Mutating a nanobody against D-ribose pyranase

The starting design is a 126-residue nanobody that rests on D-ribose pyranase from Eubacteriales mainly through CDR2, CDR3 and nearby framework. The direction of each binding change, like every structure described here, comes from computation and has not been checked by experiment.

The target sequence, possibly one domain of the protein: MKKNGILNAQLSQAIAEARHGDTIIILDAGMAVPSDCNYIDLGLVRGIPSFLEVLRAVLNDLVAEQYEVFDLMPQYNPDMYKTIQEMLPNIPGGTASEQKIKELMPTAKAVIRTGEFGSCCNLVLYSASGISRYVEKFHVEFPRVAD

The starting nanobody: QVQLQESGGGLVQAGGSLRLSCAASERIPSNYHVGWFRQGPGKEREFAAAIAWSSGIKYYADSVKGRFTISRDNDKNTVYLQMNSLKPDDTAVYYCAAFRRFSFDEEELLRNVDYWGQGTQVTVSS

Modelled complex:
């Protein structure tokens, strides 16, 4: 039994395989996914798992060097955008169109489906190079989800 | 505008503890981080810890993680820094600060600070 971290075997493998420039894509409940990618459907019911729960678990195991949010997120879900920026203070962020996100899917190490129903909760993470260049300058502690 | 007032500094022996407080003069906007920078003798001002006001996400410099704990009291518009296992290298003036966004570039981060407190001296004797 794993002591902690991600229990999903497919996701654990994808993160372990990720190297410099490889992508991990985290999606809301609704974005369409082509059949030719490493698709990991974690969706159980509406809202479960949430986008932030999945992102937190991935960031606990992945060293990312940059990220891109779905380009409509800043306008239609500014609270989620701000939270993502707060969770990732050590790396630059940008935006990606729906077309770019879908073009990345066939080569992504994982395309992860969440149960998230919040608008536009789609994110691309880029796996880092050179651990010393991307060492956490700020140690980030997330608030507990339950009590 | 927002005014920040620190308290709780002083002299303590190595291995000891102190608790700093930073009271804000008015309600902190939800898009702000509030926290602490420090400046040791002959050194540049550096980040120590902060909390995102709305989300409660906490941030620590590598040099203080596991020893310092930041917290807040929304009703009192106050941020606390519990400093445990203090070392002589922790000797500094500690400044409360409010800023909107992080940057991994320390110079840019300092430029992002909108409000500074006056500072409180912490001295850790060996």
């Amino acid at each position: 039994m794993k002591k902690n971290g991600i229990l999903n075997a497919q996701l654990s493998q994808a993160i372990a395989e990720a190297r410099h420039g490889d992508t991990i894509i985290i999606l809301d409940a609704g974005m369409a996914v082509p059949s030719d990618c490493n698709y990991i459907d974690l969706g159980l019911v509406r809202g479960i798992p949430s986008f932030l729960e999945v992102l937190r678990a991935v960031l606990n195991d992945l060293v990312a060097e940059q990220y891109e949010v779905f380009d409509l997120m800043p306008q239609y879900n500014p609270d989620m955008y701000k939270t993502i920026q707060e969770m990732l203070p050590n790396i630059p962020g940008g935006t990606a169109s729906e077309q770019k996100i879908k073009e990345l899917m066939p080569t992504a190490k994982a395309v992860i489906r969440t149960g998230e129903f919040g608008s536009c909760c789609n994110l691309v993470l880029y796996s880092a190079s050179g651990i010393s260049r991307y060492v956490e300058k700020f140690h980030v502690e997330f608030p507990r989800v339950a009590d | 505008q927002v005014q920040l007032q620190e308290s709780g500094g002083g002299l303590v022996q190595a291995g000891g503890s102190l608790r700093l407080s930073c009271a804000a003069s008015e309600r902190i906007p939800s898009n702000y981080h509030v926290g602490w920078f420090r400046q040791g003798p002959g050194k540049e001002r550096e980040f120590a810890a902060a909390i995102a006001w709305s989300s409660g996400i906490k941030y620590y410099a590598d040099s203080v993680k596991g020893r310092f704990t930041i917290s807040r009291d929304n009703d009192k518009n106050t941020v606390y820094l519990q400093m445990n296992s203090l070392k002589p290298d922790d000797t500094a003036v500690y400044y409360c600060a409010a800023f909107r966004r992080f940057s991994f570039d320390e110079e840019e981060l300092l430029r992002n600070v909108d409000y500074w407190g006056q500072g409180t001296q912490v001295t850790v004797s060996s």

Numbering runs sequentially along each chain and follows no antibody scheme. The binder's Lys58 and Tyr60 pair backbone to backbone with Glu141 and His139 in a target strand. Beside them, the binder's Ser55, Ile57 and Tyr59 gather around Glu86 on a target helix. CDR3 covers the target loops carrying Pro89, Asn90, Lys137 and Phe138. Each round mutates the best design so far, called the baseline.

The first round, Ile57→Leu in CDR2, is predicted to impair binding. Isoleucine packs against the target's Glu86, Met87 and Phe142, whereas the leucine variant cannot be placed with confidence. The two side chains are equally large and hydrophobic, so the position of the branch probably matters.

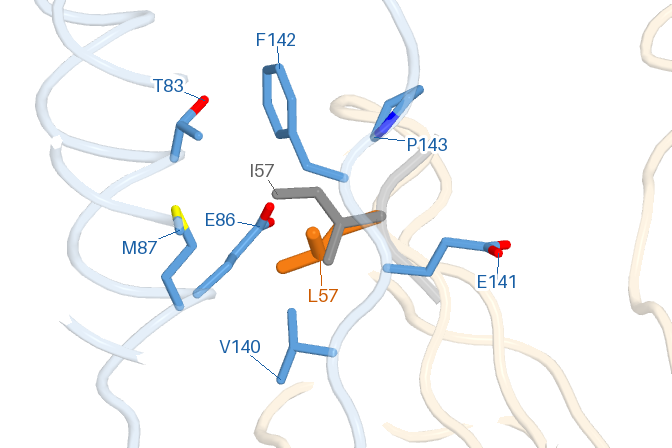
Ile57→Leu near target Glu86, Met87 and Phe142, with the old side chain gray, the new one orange and target residues blue. In every panel, a dashed line is a polar contact in that particular model; the text follows the consensus of the predictions, so the two can differ.

With Phe104→Tyr in CDR3, computed binding goes down. Phenylalanine lies against the target's Asn90, Ile91 and Pro92, and its backbone hydrogen-bonds to Lys137. Tyrosine yields no reliable pose, perhaps because its hydroxyl adds length and polarity where neither is easily accommodated.

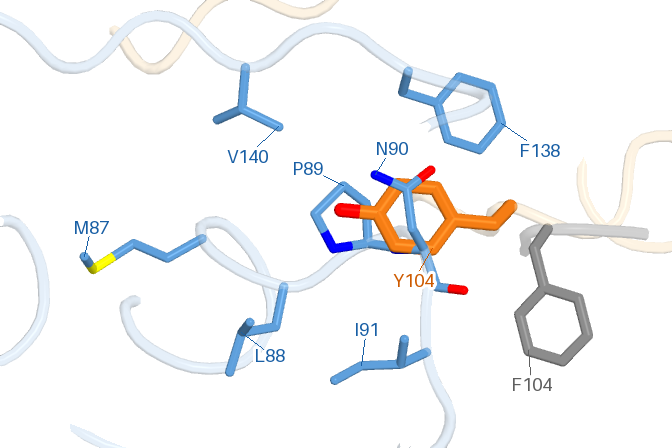
Phe104→Tyr, laid onto the earlier pose, near target Pro89, Asn90 and Ile91.

Lys58→Arg in CDR2 together with Ser103→Gly in CDR3 is predicted to be deleterious. Lys58 pairs with and packs against the target's Glu141, while Ser103 only grazes Phe138. The variant's placement is uncertain. Arginine keeps the charge but adds bulk, and glycine can loosen a loop, so either could be responsible.

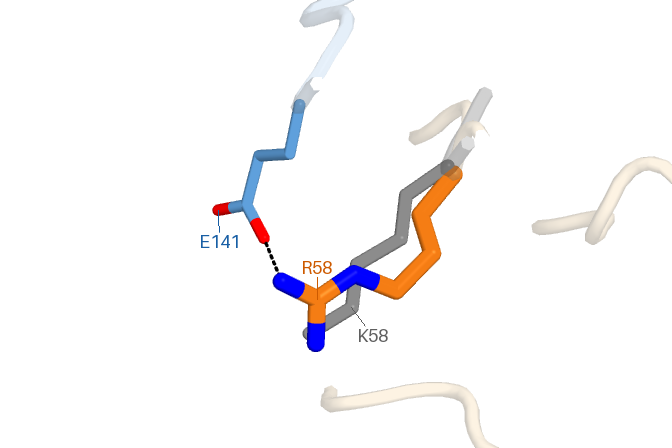
Lys58→Arg beside target Glu141.

Tyr59→His in CDR2 makes the nanobody less likely to bind, by the model. Tyrosine hydrogen-bonds to the backbone of the target's Glu86 and packs on Glu86, Pro89 and Val140. No dependable pose emerges with histidine, whose shorter, more polar ring probably cannot do both jobs.

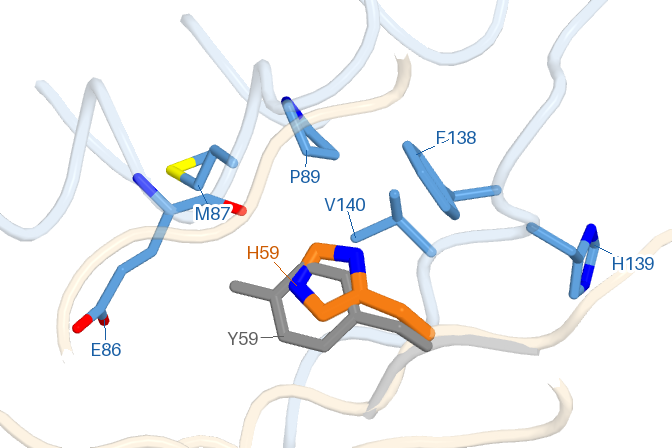
Tyr59→His, laid onto the earlier pose, near target Glu86, Pro89 and Val140.

The next round combines Ser55→Tyr and Tyr59→Lys in CDR2, and is predicted to impair binding. Both original residues hydrogen-bond to the target's Glu86, and without them the model settles on no clear arrangement. Lysine might seem a natural partner for glutamate, but it gives up the aromatic ring, while tyrosine at 55 may crowd the site. The two effects cannot be separated.

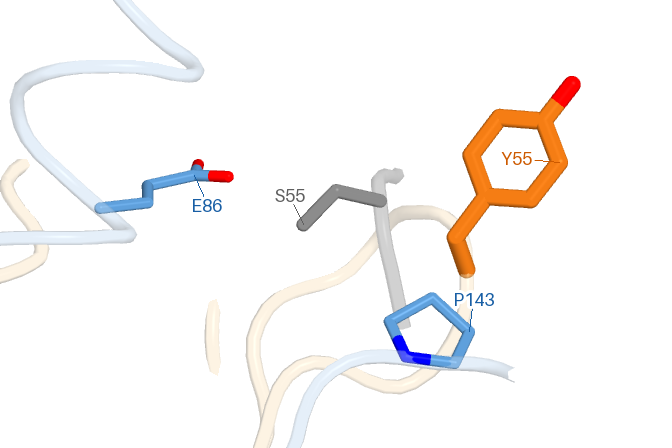
Ser55→Tyr, laid onto the earlier pose, near target Glu86 and Pro143.

His33→Ile in CDR1 is predicted to improve binding. Both residues only brush the target's Glu86, so the contacts do not explain the gain. A branched hydrophobic side chain may support the nanobody's own loops better. Ile33 joins the baseline.

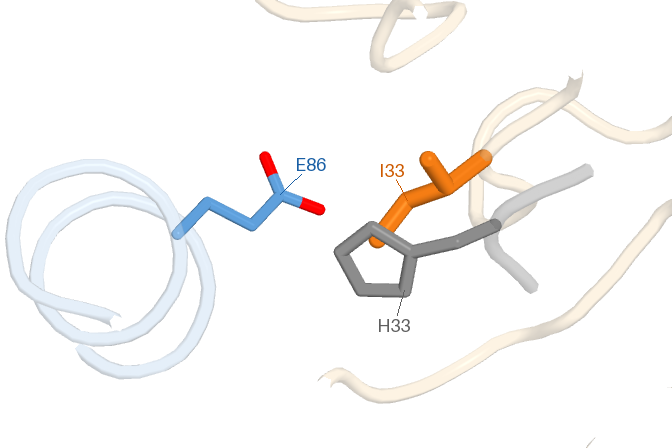
His33→Ile near target Glu86.

Ile57→Tyr in CDR2 sends computed binding sharply down. Where isoleucine fits among the target's Glu86, Met87 and Phe142, tyrosine leaves the complex without a trustworthy pose. The space between helix and strand may be too tight for a ring.

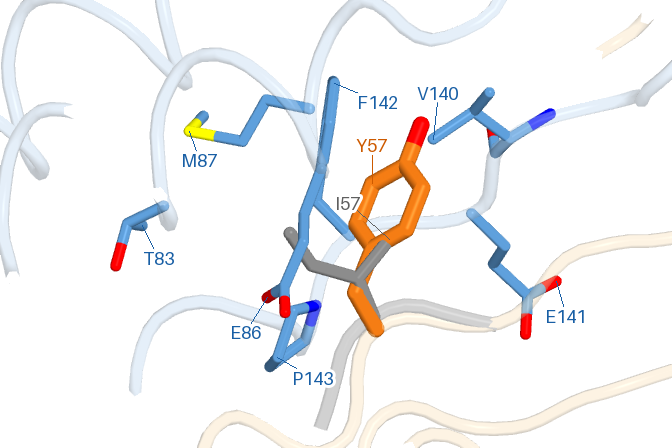
Ile57→Tyr, laid onto the earlier pose, among target Glu86, Met87 and Phe142.

Ile57→Phe is predicted to be strongly deleterious. Isoleucine's packing on the same target residues again gives way to an uncertain placement, so tyrosine's hydroxyl is unlikely to be the whole problem. Together with leucine, these variants suggest a site that selects for shape as well as hydrophobicity.

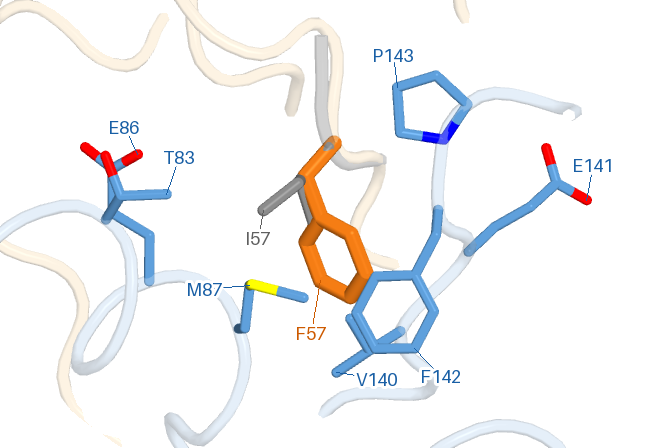
Ile57→Phe, laid onto the earlier pose, among target Glu86, Met87 and Phe142.

With Ala52→Arg in CDR2, the nanobody is far less likely to bind, by the model. Alanine sits just within reach of the target's Glu86, and the arginine variant has no convincing pose. A salt bridge looks possible on paper, but there is probably no room for so long a side chain.

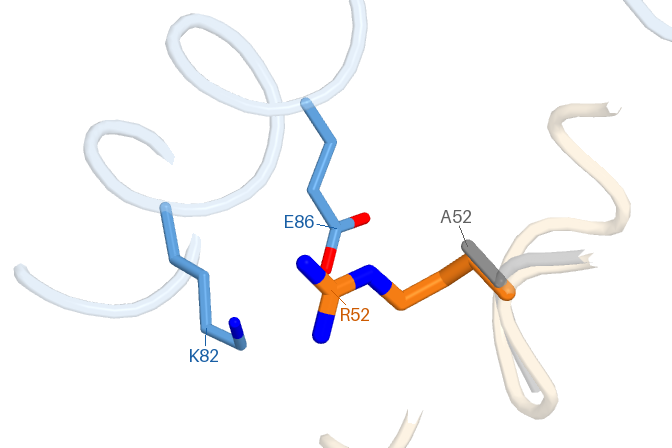
Ala52→Arg, laid onto the earlier pose, near target Lys82 and Glu86.

Asn31→Asp in CDR1 is predicted to be beneficial. Asparagine hardly meets the target's Lys82, whereas aspartate makes a hydrogen bond to it through the binder's backbone. The negative charge plausibly draws the loop toward the lysine, although no salt bridge appears. Asp31 is carried forward.

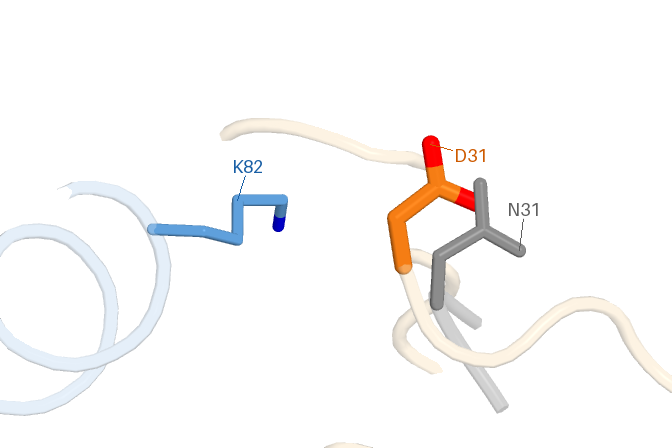
Asn31→Asp beside target Lys82.

Computed binding falls with Asp105→Pro in CDR3. Aspartate lightly touches the target's Lys137, and proline keeps no consistent contact. So small a contact explains little, but removing a negative charge near the lysine or constraining the loop could account for the loss.

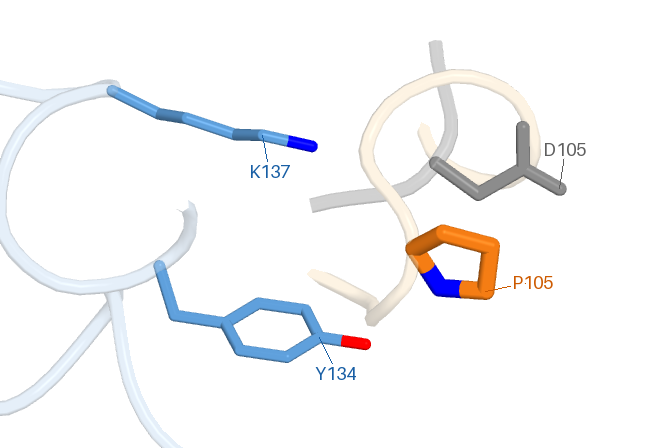
Asp105→Pro near target Tyr134 and Lys137.

Ser55→Ala in CDR2 with Leu109→Lys in CDR3 is predicted to impair binding severely. Serine hydrogen-bonds to the target's Glu86 and leucine packs on Phe138, while the double mutant cannot be positioned reliably. It both removes a hydroxyl and brings a charge to a hydrophobic contact, and the share of each is unknown.

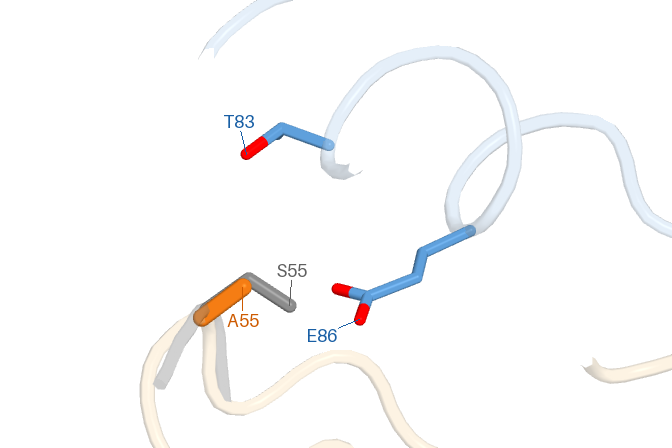
Ser55→Ala, laid onto the earlier pose, near target Thr83 and Glu86.

Asp31→Asn and Ile33→Tyr, both in CDR1, together lower computed binding. Position 31 loses its backbone hydrogen bond to the target's Lys82, while Tyr33 packs on Glu86, which isoleucine only skims. Asparagine is already known to score below aspartate in the model, so the reversion may be explanation enough. Tyrosine's own effect remains open.

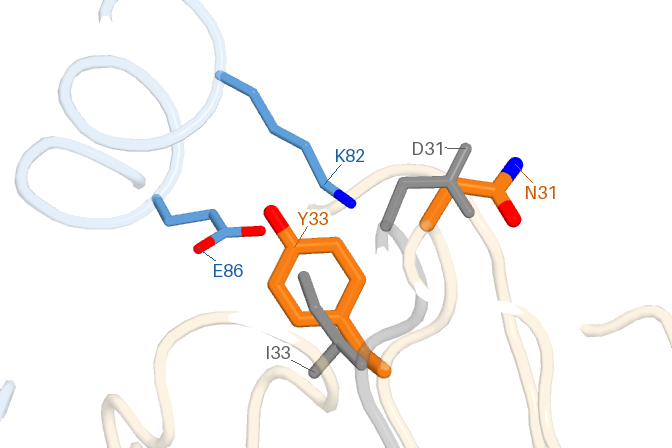
Ile33→Tyr and Asp31→Asn near target Lys82 and Glu86.

Asp31→Trp is predicted to be deleterious. Tryptophan keeps the backbone hydrogen bond to the target's Lys82 and adds packing against it, so lost contacts are not the cause. Since aspartate outperforms both neutral alternatives, its charge is the likelier advantage.

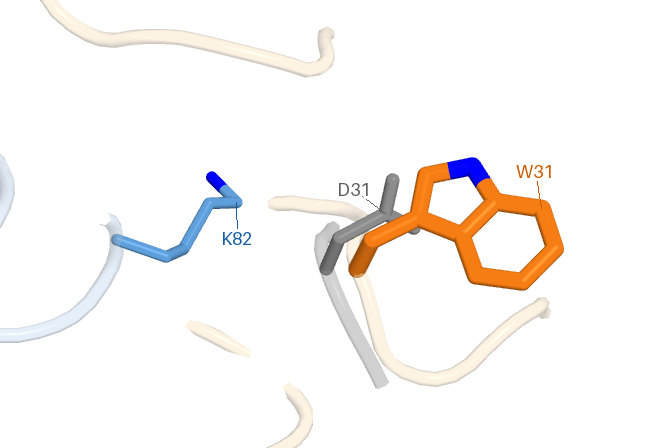
Asp31→Trp beside target Lys82.

Phe104→Leu in CDR3 makes the nanobody more likely to bind, by the model. In the baseline, phenylalanine packs on the target's Asn90 and Pro92 and has a backbone hydrogen bond to Lys137. Leucine keeps Asn90, gives up Pro92 and the hydrogen bond, and packs on Lys137 instead. Given the tyrosine result, a smaller hydrophobic side chain seems to sit more comfortably between these loops. Leu104 enters the baseline.

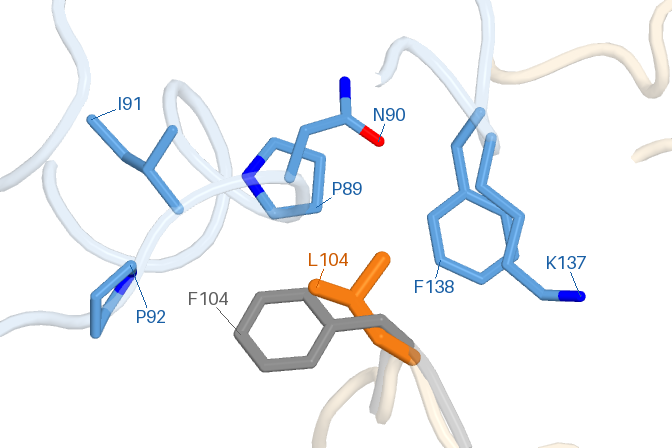
Phe104→Leu among target Asn90, Pro92, Lys137 and Phe138.

Arg101→His with Glu106→Asp, both in CDR3, is predicted to improve binding. Arginine has no lasting contact with the target, whereas histidine packs on Lys82. Aspartate preserves glutamate's salt bridge to the target's Lys137 with a shorter side chain. Less positive charge near Lys82 may help, as may a less flexible bridge, but neither mutation is tested alone. Both are kept.

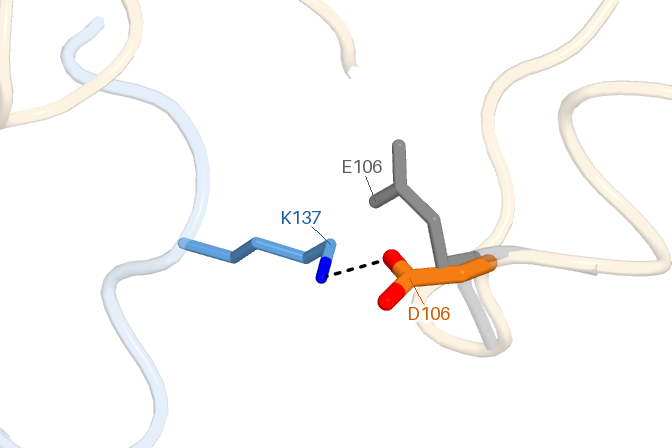
Glu106→Asp beside target Lys137.

That baseline is the best design overall. It carries Asn31→Asp, His33→Ile, Arg101→His, Phe104→Leu and Glu106→Asp, and is predicted to bind far better than the start, with a confidently modelled interface.

The final nanobody: QVQLQESGGGLVQAGGSLRLSCAASERIPSDYIVGWFRQGPGKEREFAAAIAWSSGIKYYADSVKGRFTISRDNDKNTVYLQMNSLKPDDTAVYYCAAFRHFSLDDEELLRNVDYWGQGTQVTVSS

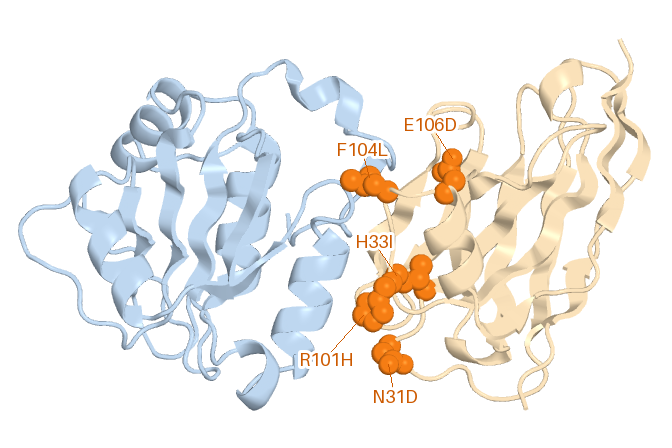
The final complex, with the target pale blue, the binder pale orange and side chains that differ from the start as orange spheres.

Against this target, the predictions favor keeping the CDR2 core as it starts. The binder's Lys58 and Tyr60 supply backbone pairing with the target strand, and in the final model framework Asp62 and Lys65 also engage the target's His139. Binder position 57 does best with isoleucine against Met87 and Phe142, and 59 with a tyrosine that both packs and hydrogen-bonds. Small residues at 52 and 55 appear to suit the space around the target's Glu86, though Ser55 is only ever replaced alongside another mutation.

Around that core, the predictions favor hydrophobic cover for the target's Phe138 from the binder's Phe47, Phe102, Leu104 and Leu109, with leucine preferred to a ring at 104 and isoleucine to histidine at 33. The target's lysines suit acidic neighbors: binder Asp31 near Lys82, which His101 and the backbone of Arg100 also contact, and an acid at 106 bridging to Lys137. They disfavor leucine or aromatics at 57, histidine at 59, arginine at 52, proline at 105, and trading the charge at 31 for extra packing.